# Substitutions in a minibinder against Cas2

The target is the bacterial CRISPR-associated endoribonuclease Cas2.

Target sequence: MRVFVFFDLPIDTAAQRKEYRLFRKYLVKEGYLMLQESVYAKLVVNDAQAGAAINRLRQHRPPSGLVQVLKVTEKQFATMEFITGARQSHDELDTLEGFVVL

Starting binder sequence: MSEEEYNRELEEMLEEFLREFREAGGDRRERAILRMYIEMVLDALDGDMDEEEYRAALAEIRQ

Predicted structure:
Amino acid sequence: MRVFVFFDLPIDTAAQRKEYRLFRKYLVKEGYLMLQESVYAKLVVNDAQAGAAINRLRQHRPPSGLVQVLKVTEKQFATMEFITGARQSHDELDTLEGFVVL
Amino acid sequence: MSEEEYNRELEEMLEEFLREFREAGGDRRERAILRMYIEMVLDALDGDMDEEEYRAALAEIRQ
């Protein structure tokens, strides 16, 4: 199961650009992997871990903009179709649990 | 959490991942996984850490 985070944050002011950088740093710190610009995903083992990750995300919400989350099953993720481009080698790791615990 | 606190935590993560990268030896899968995490942490720290250390970390994982 994966928790997908989609975001669109304003970057017109220095304060907004700082909040954008902080949110990205937060996602990286929490073990999210960037799939593409503004789309991050975290591998979780069950609904409890997904709920905990979403709760922490709520506590770290940016002050403005749009942030969306979606739980995706491993089957749904594995069947992702690349209309253009391709899945990069080793970008989607089957055993991320060993590194996320770190 | 302040940006300085995030940077400190990300730098600690970087050091741990680099240590694991060195310890992985010839395990190609583990090294590829660690390289991806290291690159993401470095991207988040770009402009916010010592430039020499940044370049050294990139050079190390690209060998």
């Amino acid at each position: 199961m994966r928790v997908f985070v989609f975001f669109d944050l304003p970057i017109d002011t220095a304060a907004q650009r700082k909040e954008y950088r902080l949110f990205r740093k937060y996602l990286v710190k929490e073990g999210y992997l960037m799939l593409q610009e503004s789309v991050y995903a975290k591998l979780v083992v069950n609904d409890a871990q997904a709920g905990a990750a979403i709760n922490r995300l709520r506590q770290h919400r940016p002050p403005s903009g749009l942030v969306q989350v979606l739980k995706v099953t491993e089957k749904q993720f594995a069947t992702m179709e690349f209309i253009t481009g391709a899945r990069q080698s080793h970008d989607e790791l089957d055993t991320l649990e060993g590194f996320v615990v770190l | 959490m302040s940006e300085e606190e995030y940077n400190r935590e990300l730098e600690e993560m970087l050091e741990e991942f680099l240590r694991e990268f060195r310890e992985a030896g010839g395990d190609r899968r583990e090294r590829a996984i660690l390289r991806m995490y290291i690159e993401m942490v470095l991207d988040a720290l770009d402009g916010d850490m010592d430039e020499e250390e940044y370049r050294a970390a990139l050079a190390e994982i690209r060998q």

All structures and outcomes here are computed predictions, and none has been confirmed by experiment.

1. In the binder's second helix, Arg29 grazes target Asp94 and Thr95, while Tyr37 rests on target Leu33 and Phe99. With R29P+Y37E, is predicted binding tightened or loosened? Loosened, by the look of it. The variant cannot be placed reliably on Cas2. Proline may disturb the helix, and glutamate may suit the hydrophobic patch poorly, but the two effects cannot be separated.

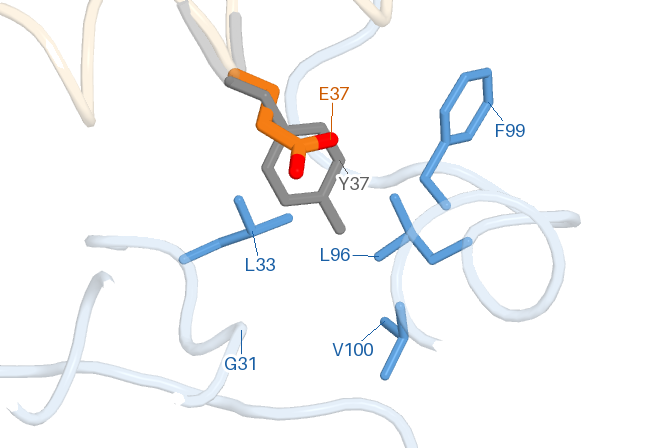
Y37E on the earlier pose near target Leu33 and Phe99, with the old side chain gray, the new one orange and target residues blue. Only one of the repeated predictions is pictured each time, with dashes for its possible hydrogen bonds; the text follows the consensus of the predictions, so the two can differ.

2. In the first helix, binder Tyr6 lies against target Leu22, Lys25, Tyr26 and Lys29, while Glu20 has no lasting contact. Is the Y6R+E20Y variant a better binder than the starting design? No, it is predicted to be poorer. Its position on the target is uncertain. Trading an aromatic ring for a positive charge beside two lysines could be costly, though E20Y may contribute.

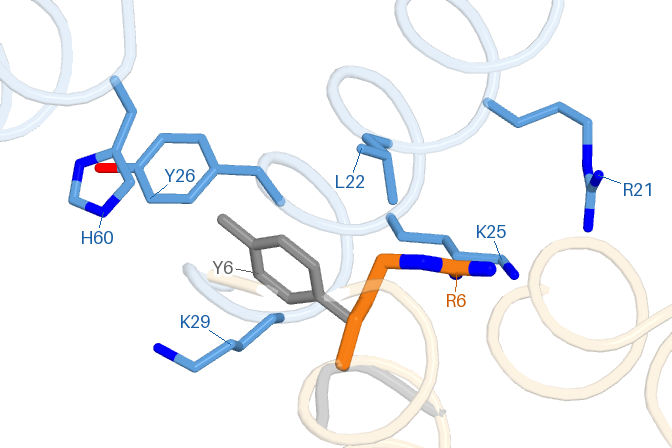
Y6R on the earlier pose, with target Leu22, Lys25, Tyr26 and Lys29.

3. Binder Leu10 sits against Lys25, Val28 and Lys29 on a target helix. Does L10Q weaken or strengthen the modelled grip? It weakens it, and no dependable pose emerges. Glutamine's polar amide is probably a poor match for the surface formed by valine and the hydrocarbon stems of the lysines.

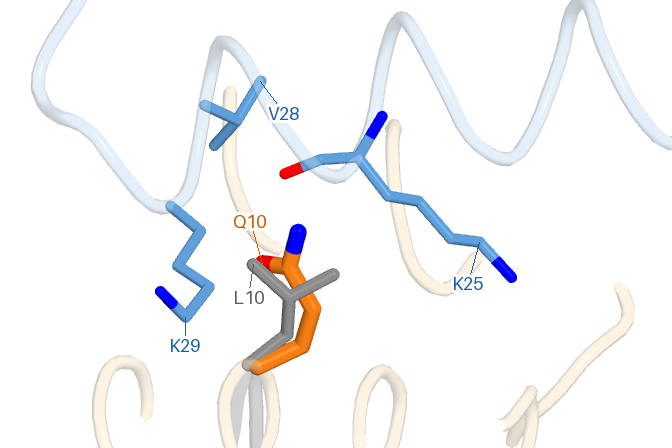
L10Q on the earlier pose, with target Lys25, Val28 and Lys29.

4. Binder Glu20 has no steady partner on Cas2. With E20I alone, is binding tightened or loosened? Loosened, according to the prediction, which leaves the binder's placement unresolved. The contacts do not explain this result.

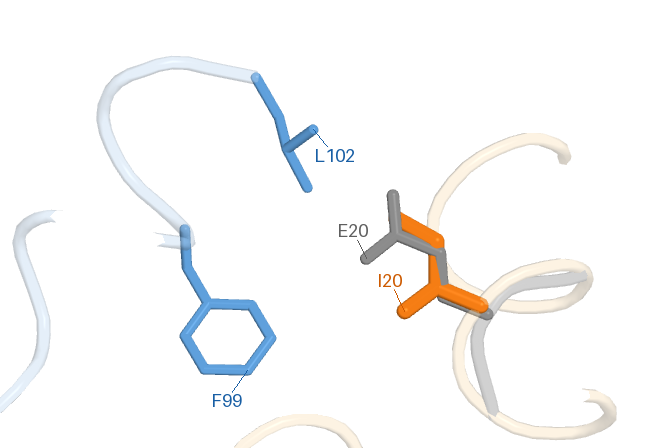
E20I on the earlier pose, with target Phe99 and Leu102.

5. Binder Met13 leans on target Lys29, and Asp48, in a binder loop, forms a salt bridge with target Lys25. Does M13Q+D48L make a better binder than the best design so far? No, a poorer one is predicted, with no clear binding arrangement. Leucine cannot keep the salt bridge and glutamine is more polar than methionine, so either substitution could be responsible.

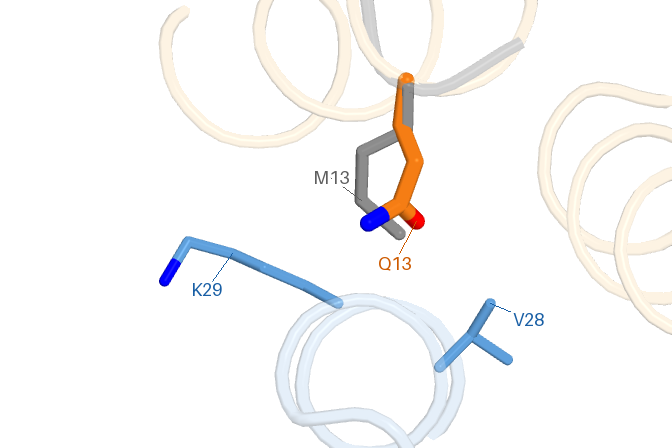
M13Q on the earlier pose, with target Val28 and Lys29.

6. Binder Tyr6 and Leu10 together cover target Leu22, Lys25, Tyr26, Val28 and Lys29. Does Y6V+L10F weaken or strengthen the grip? It is expected to weaken it, and the new contacts are too uncertain to describe. Both replacements are hydrophobic, which suggests that shape also matters: valine may leave a gap, or phenylalanine may crowd the target helix.

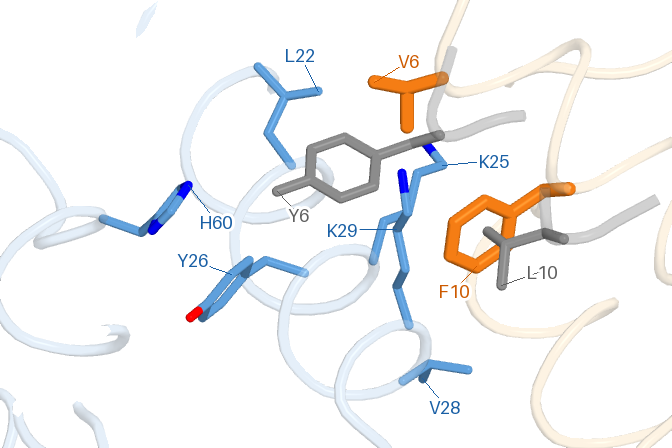
Y6V+L10F with target Leu22, Lys25, Tyr26, Val28 and Lys29.

7. Phe17, in the binder's first helix, contacts target Leu102, while Ala44, in the second, only just reaches target Lys25 and Val28. With F17L+A44V, is predicted binding tightened or loosened? Tightened, it appears, and both substitutions are carried forward. Val44 nestles against target Arg24, Lys25 and Val28, whereas Leu17 makes no lasting contact. Binder Met13 loses touch with target Lys29, as does binder Met36 with target Leu93. Valine's extra methyl groups plausibly fill space that alanine leaves empty, but neither substitution is tested alone.

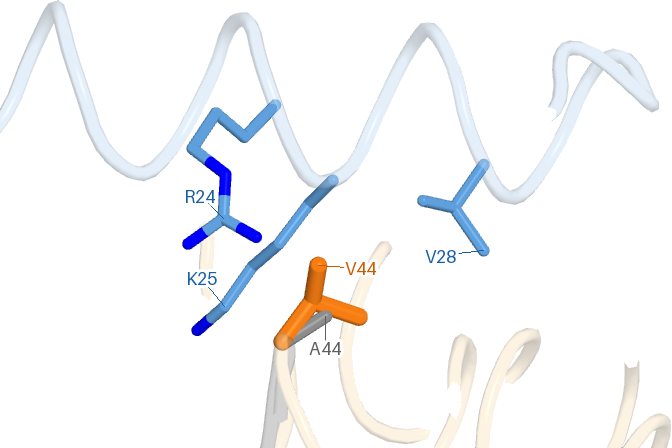
A44V with target Arg24, Lys25 and Val28.

8. Binder Tyr6 lies along the target helix from Leu22 to Lys29, and binder Asp43 forms a salt bridge with target Arg24. Is the Y6F+D43S variant a better binder than the best design so far? No, it is predicted to be much poorer and has no reliable pose. The loss of the tyrosine hydroxyl, the charge pair or both may be the cause.

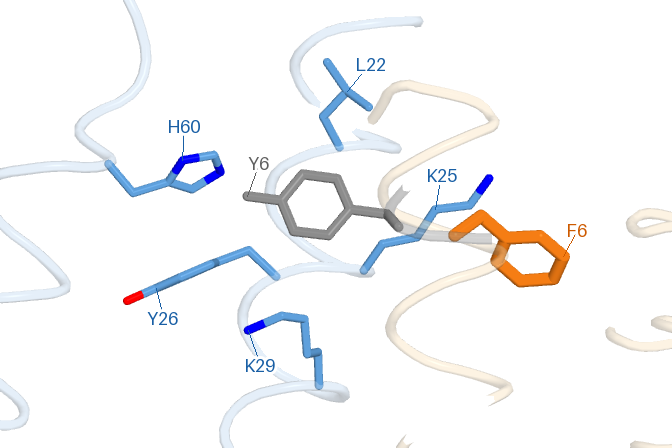
Y6F on the earlier pose, with target Leu22, Tyr26 and His60.

9. Met40, in the binder's second helix, rests on target Val28, Leu33 and Met34. Does M40T weaken or strengthen the modelled grip? It strengthens it greatly, and M40T joins the best design so far. Thr40 keeps those contacts and adds a hydrogen bond to the backbone of Met34, in a target strand. The binder shifts, bringing its Met13, Ile33 and Met36 against target Lys29, Leu102 and Leu33, respectively. A short side chain with a hydroxyl probably satisfies the strand's backbone while letting the helix seat more snugly.

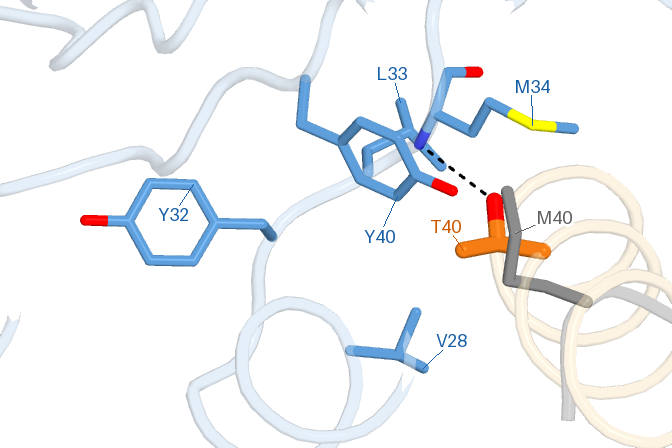
M40T with target Val28, Leu33 and Met34.

10. Binder Tyr6 still meets target Leu22, Lys25, Tyr26 and Lys29. With Y6L, is predicted binding tightened or loosened? Loosened by a wide margin, with no convincing placement on Cas2. Hydrophobic character alone seems insufficient here, perhaps because leucine lacks tyrosine's reach, flat ring and hydroxyl.

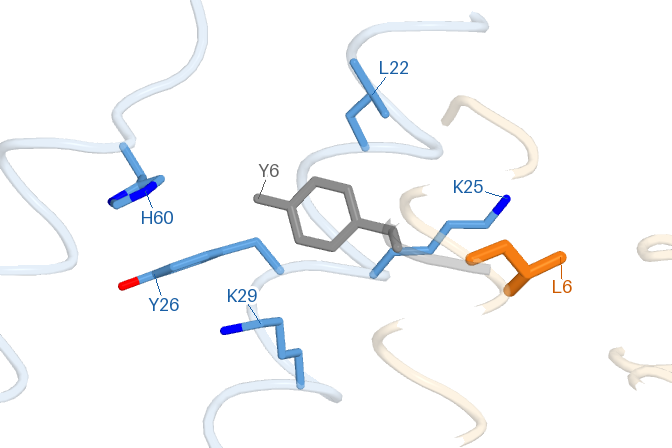
Y6L on the earlier pose, with target Leu22, Lys25, Tyr26 and Lys29.

11. Met36, in the binder's second helix, touches target Leu33 and Phe99. Does M36Q give a better binder than the best design so far? No, the prediction is for a far poorer one, whose contacts cannot be assigned with confidence. A polar amide may be costly to bury against these two hydrophobic residues.

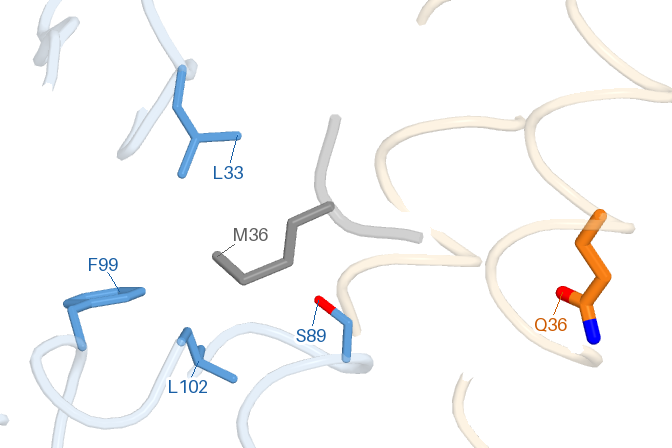
M36Q on the earlier pose, with target Leu33 and Phe99.

12. Glu39, also in the binder's second helix, makes no persistent contact with Cas2. Does E39R weaken or strengthen the computed grip? It weakens it sharply. The binder changes position, yet Arg39 finds no steady partner either. The charge reversal might act at a distance, but direct contacts offer no explanation.

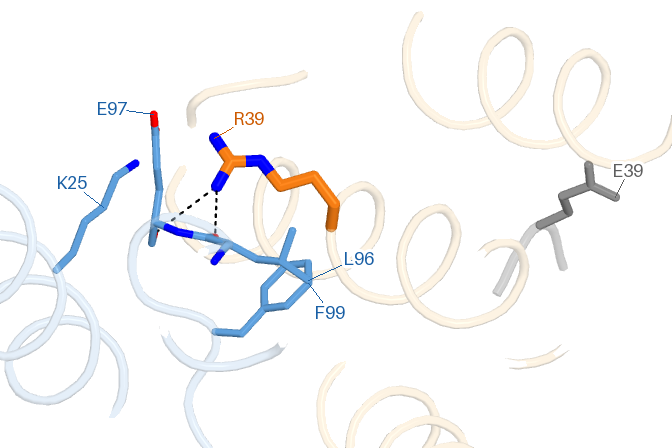
E39R with the old binder laid onto the new pose, showing target Lys25, Leu96, Glu97 and Phe99.

13. Binder Met36 lies on target Leu33 and Phe99. With M36G, is binding tightened or loosened? Seemingly neither: predicted binding is about the same, and methionine stays. Gly36 only brushes target Leu33 and His90, and binder Ile33 loses its contact with target Leu102. Methionine's packing thus looks dispensable, so the M36Q penalty more likely comes from what glutamine introduces.

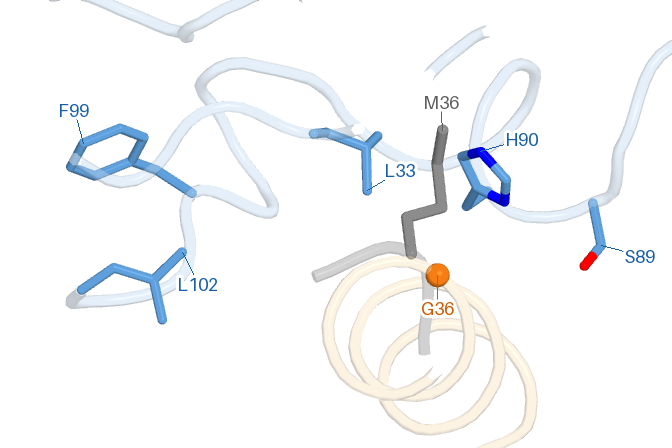
M36G with target Leu33, His90, Phe99 and Leu102.

14. Binder Glu39 has no regular target partner. Is the E39Q variant, with a neutral side chain of similar size, a better binder than the best design so far? No, it is computed to be much poorer, and its pose is uncertain. Together with E39R, this suggests that the negative charge matters, although no contact shows why.

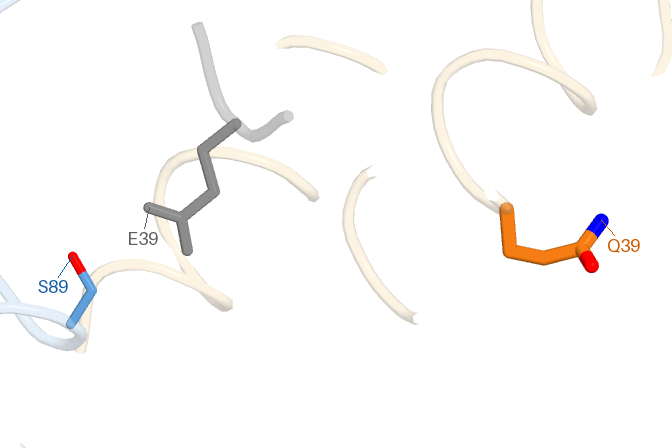
E39Q on the earlier pose, with target Ser89.

15. Binder Asn7 forms a hydrogen bond with target Lys25, and binder Arg29 now skims target Val100 and Val101. Does N7Y+R29F weaken or strengthen the predicted grip? It weakens it severely, leaving no trustworthy pose. The bulky tyrosine may disrupt the hydrogen bond, or the binder may miss Arg29, which is also replaced in the poorer R29P+Y37E variant. Neither pair isolates the cause.

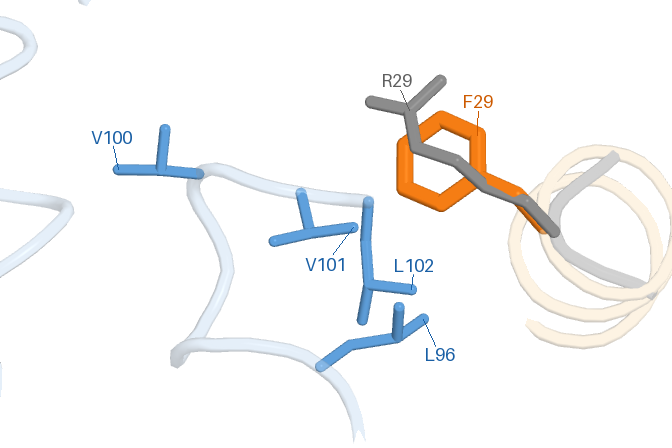
R29F on the earlier pose, with target Leu96, Val100 and Val101.

16. Binder Ile33 contacts target Leu102, and binder Met36 contacts target Leu33 and Phe99. With I33W+M36I, is modelled binding tightened or loosened? Greatly loosened, by the look of it. Trp33 reaches both Leu33 and Leu102 of the target, while Ile36 meets target Leu93 in place of methionine's partners. The large indole or the branched isoleucine may fit this patch awkwardly, but the contacts alone do not account for so large a drop.

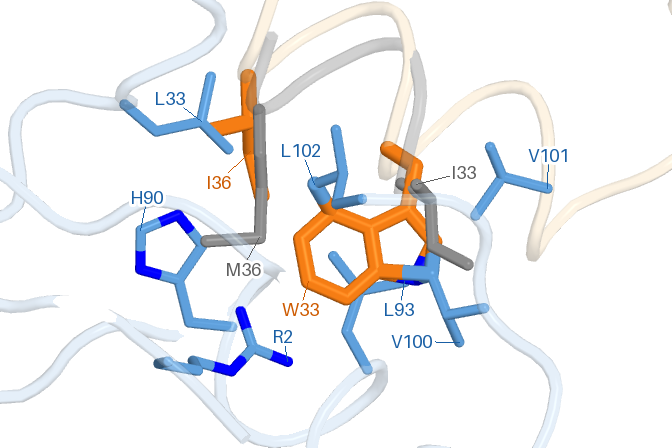
I33W+M36I with target Leu33, Leu93 and Leu102.

17. Binder Met13 rests against target Lys29, and binder Met36 against target Leu33 and Phe99. Is the M13I+M36Q variant a better binder than the best design so far? No, it is predicted to be far poorer, with no well-defined placement. M36Q alone carries a large penalty and could explain the result, so the effect of Ile13 remains unknown.

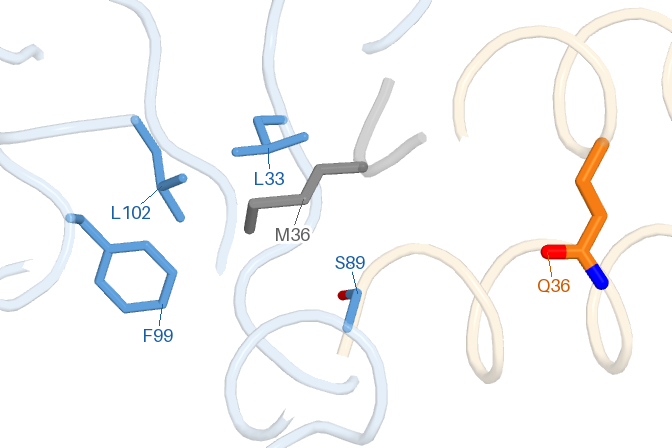
M36Q from this pair on the earlier pose, with target Leu33 and Phe99.

The best design overall carries F17L+A44V+M40T. It is predicted to bind far better than the starting design, and its interface is modelled with confidence.

Final binder sequence: MSEEEYNRELEEMLEELLREFREAGGDRRERAILRMYIETVLDVLDGDMDEEEYRAALAEIRQ

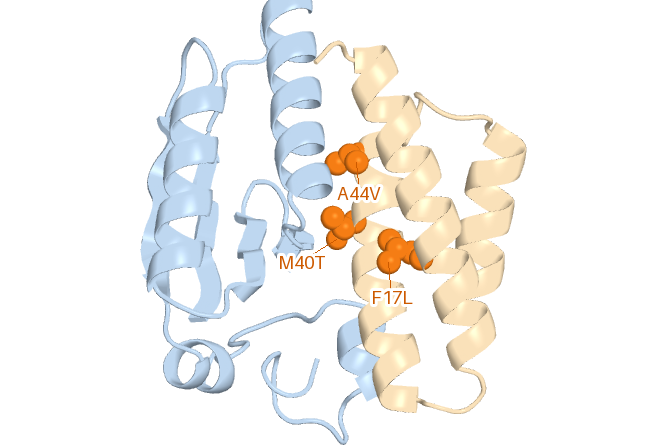
The final complex, with the target pale blue, the binder pale orange and the side chains changed by F17L+A44V+M40T as orange spheres.

The predictions favor a binder that covers the Cas2 helix from Arg21 to Lys29 and the neighboring strand at Leu33 and Met34. On the binder's first helix, they favor tyrosine at position 6 and leucine at position 10. On the second, they favor threonine at position 40, which combines packing with a backbone hydrogen bond, and a compact hydrophobic valine at position 44, though Val44 is tested only alongside Leu17. Around this core, binder Glu3, Glu9, Asp43 and Asp48 pair with the target's arginines and lysines, and binder Asn7 forms a hydrogen bond with target Lys25. Binder Ile33, Met36 and Tyr37 cover a hydrophobic patch of target Leu33, Phe99 and Leu102, although glycine does about as well at position 36.

The predictions argue against leucine at binder position 6, glutamine at positions 10 or 36, and the I33W+M36I pair. They also favor keeping binder Glu20 and especially Glu39, even though neither has a steady contact with the target.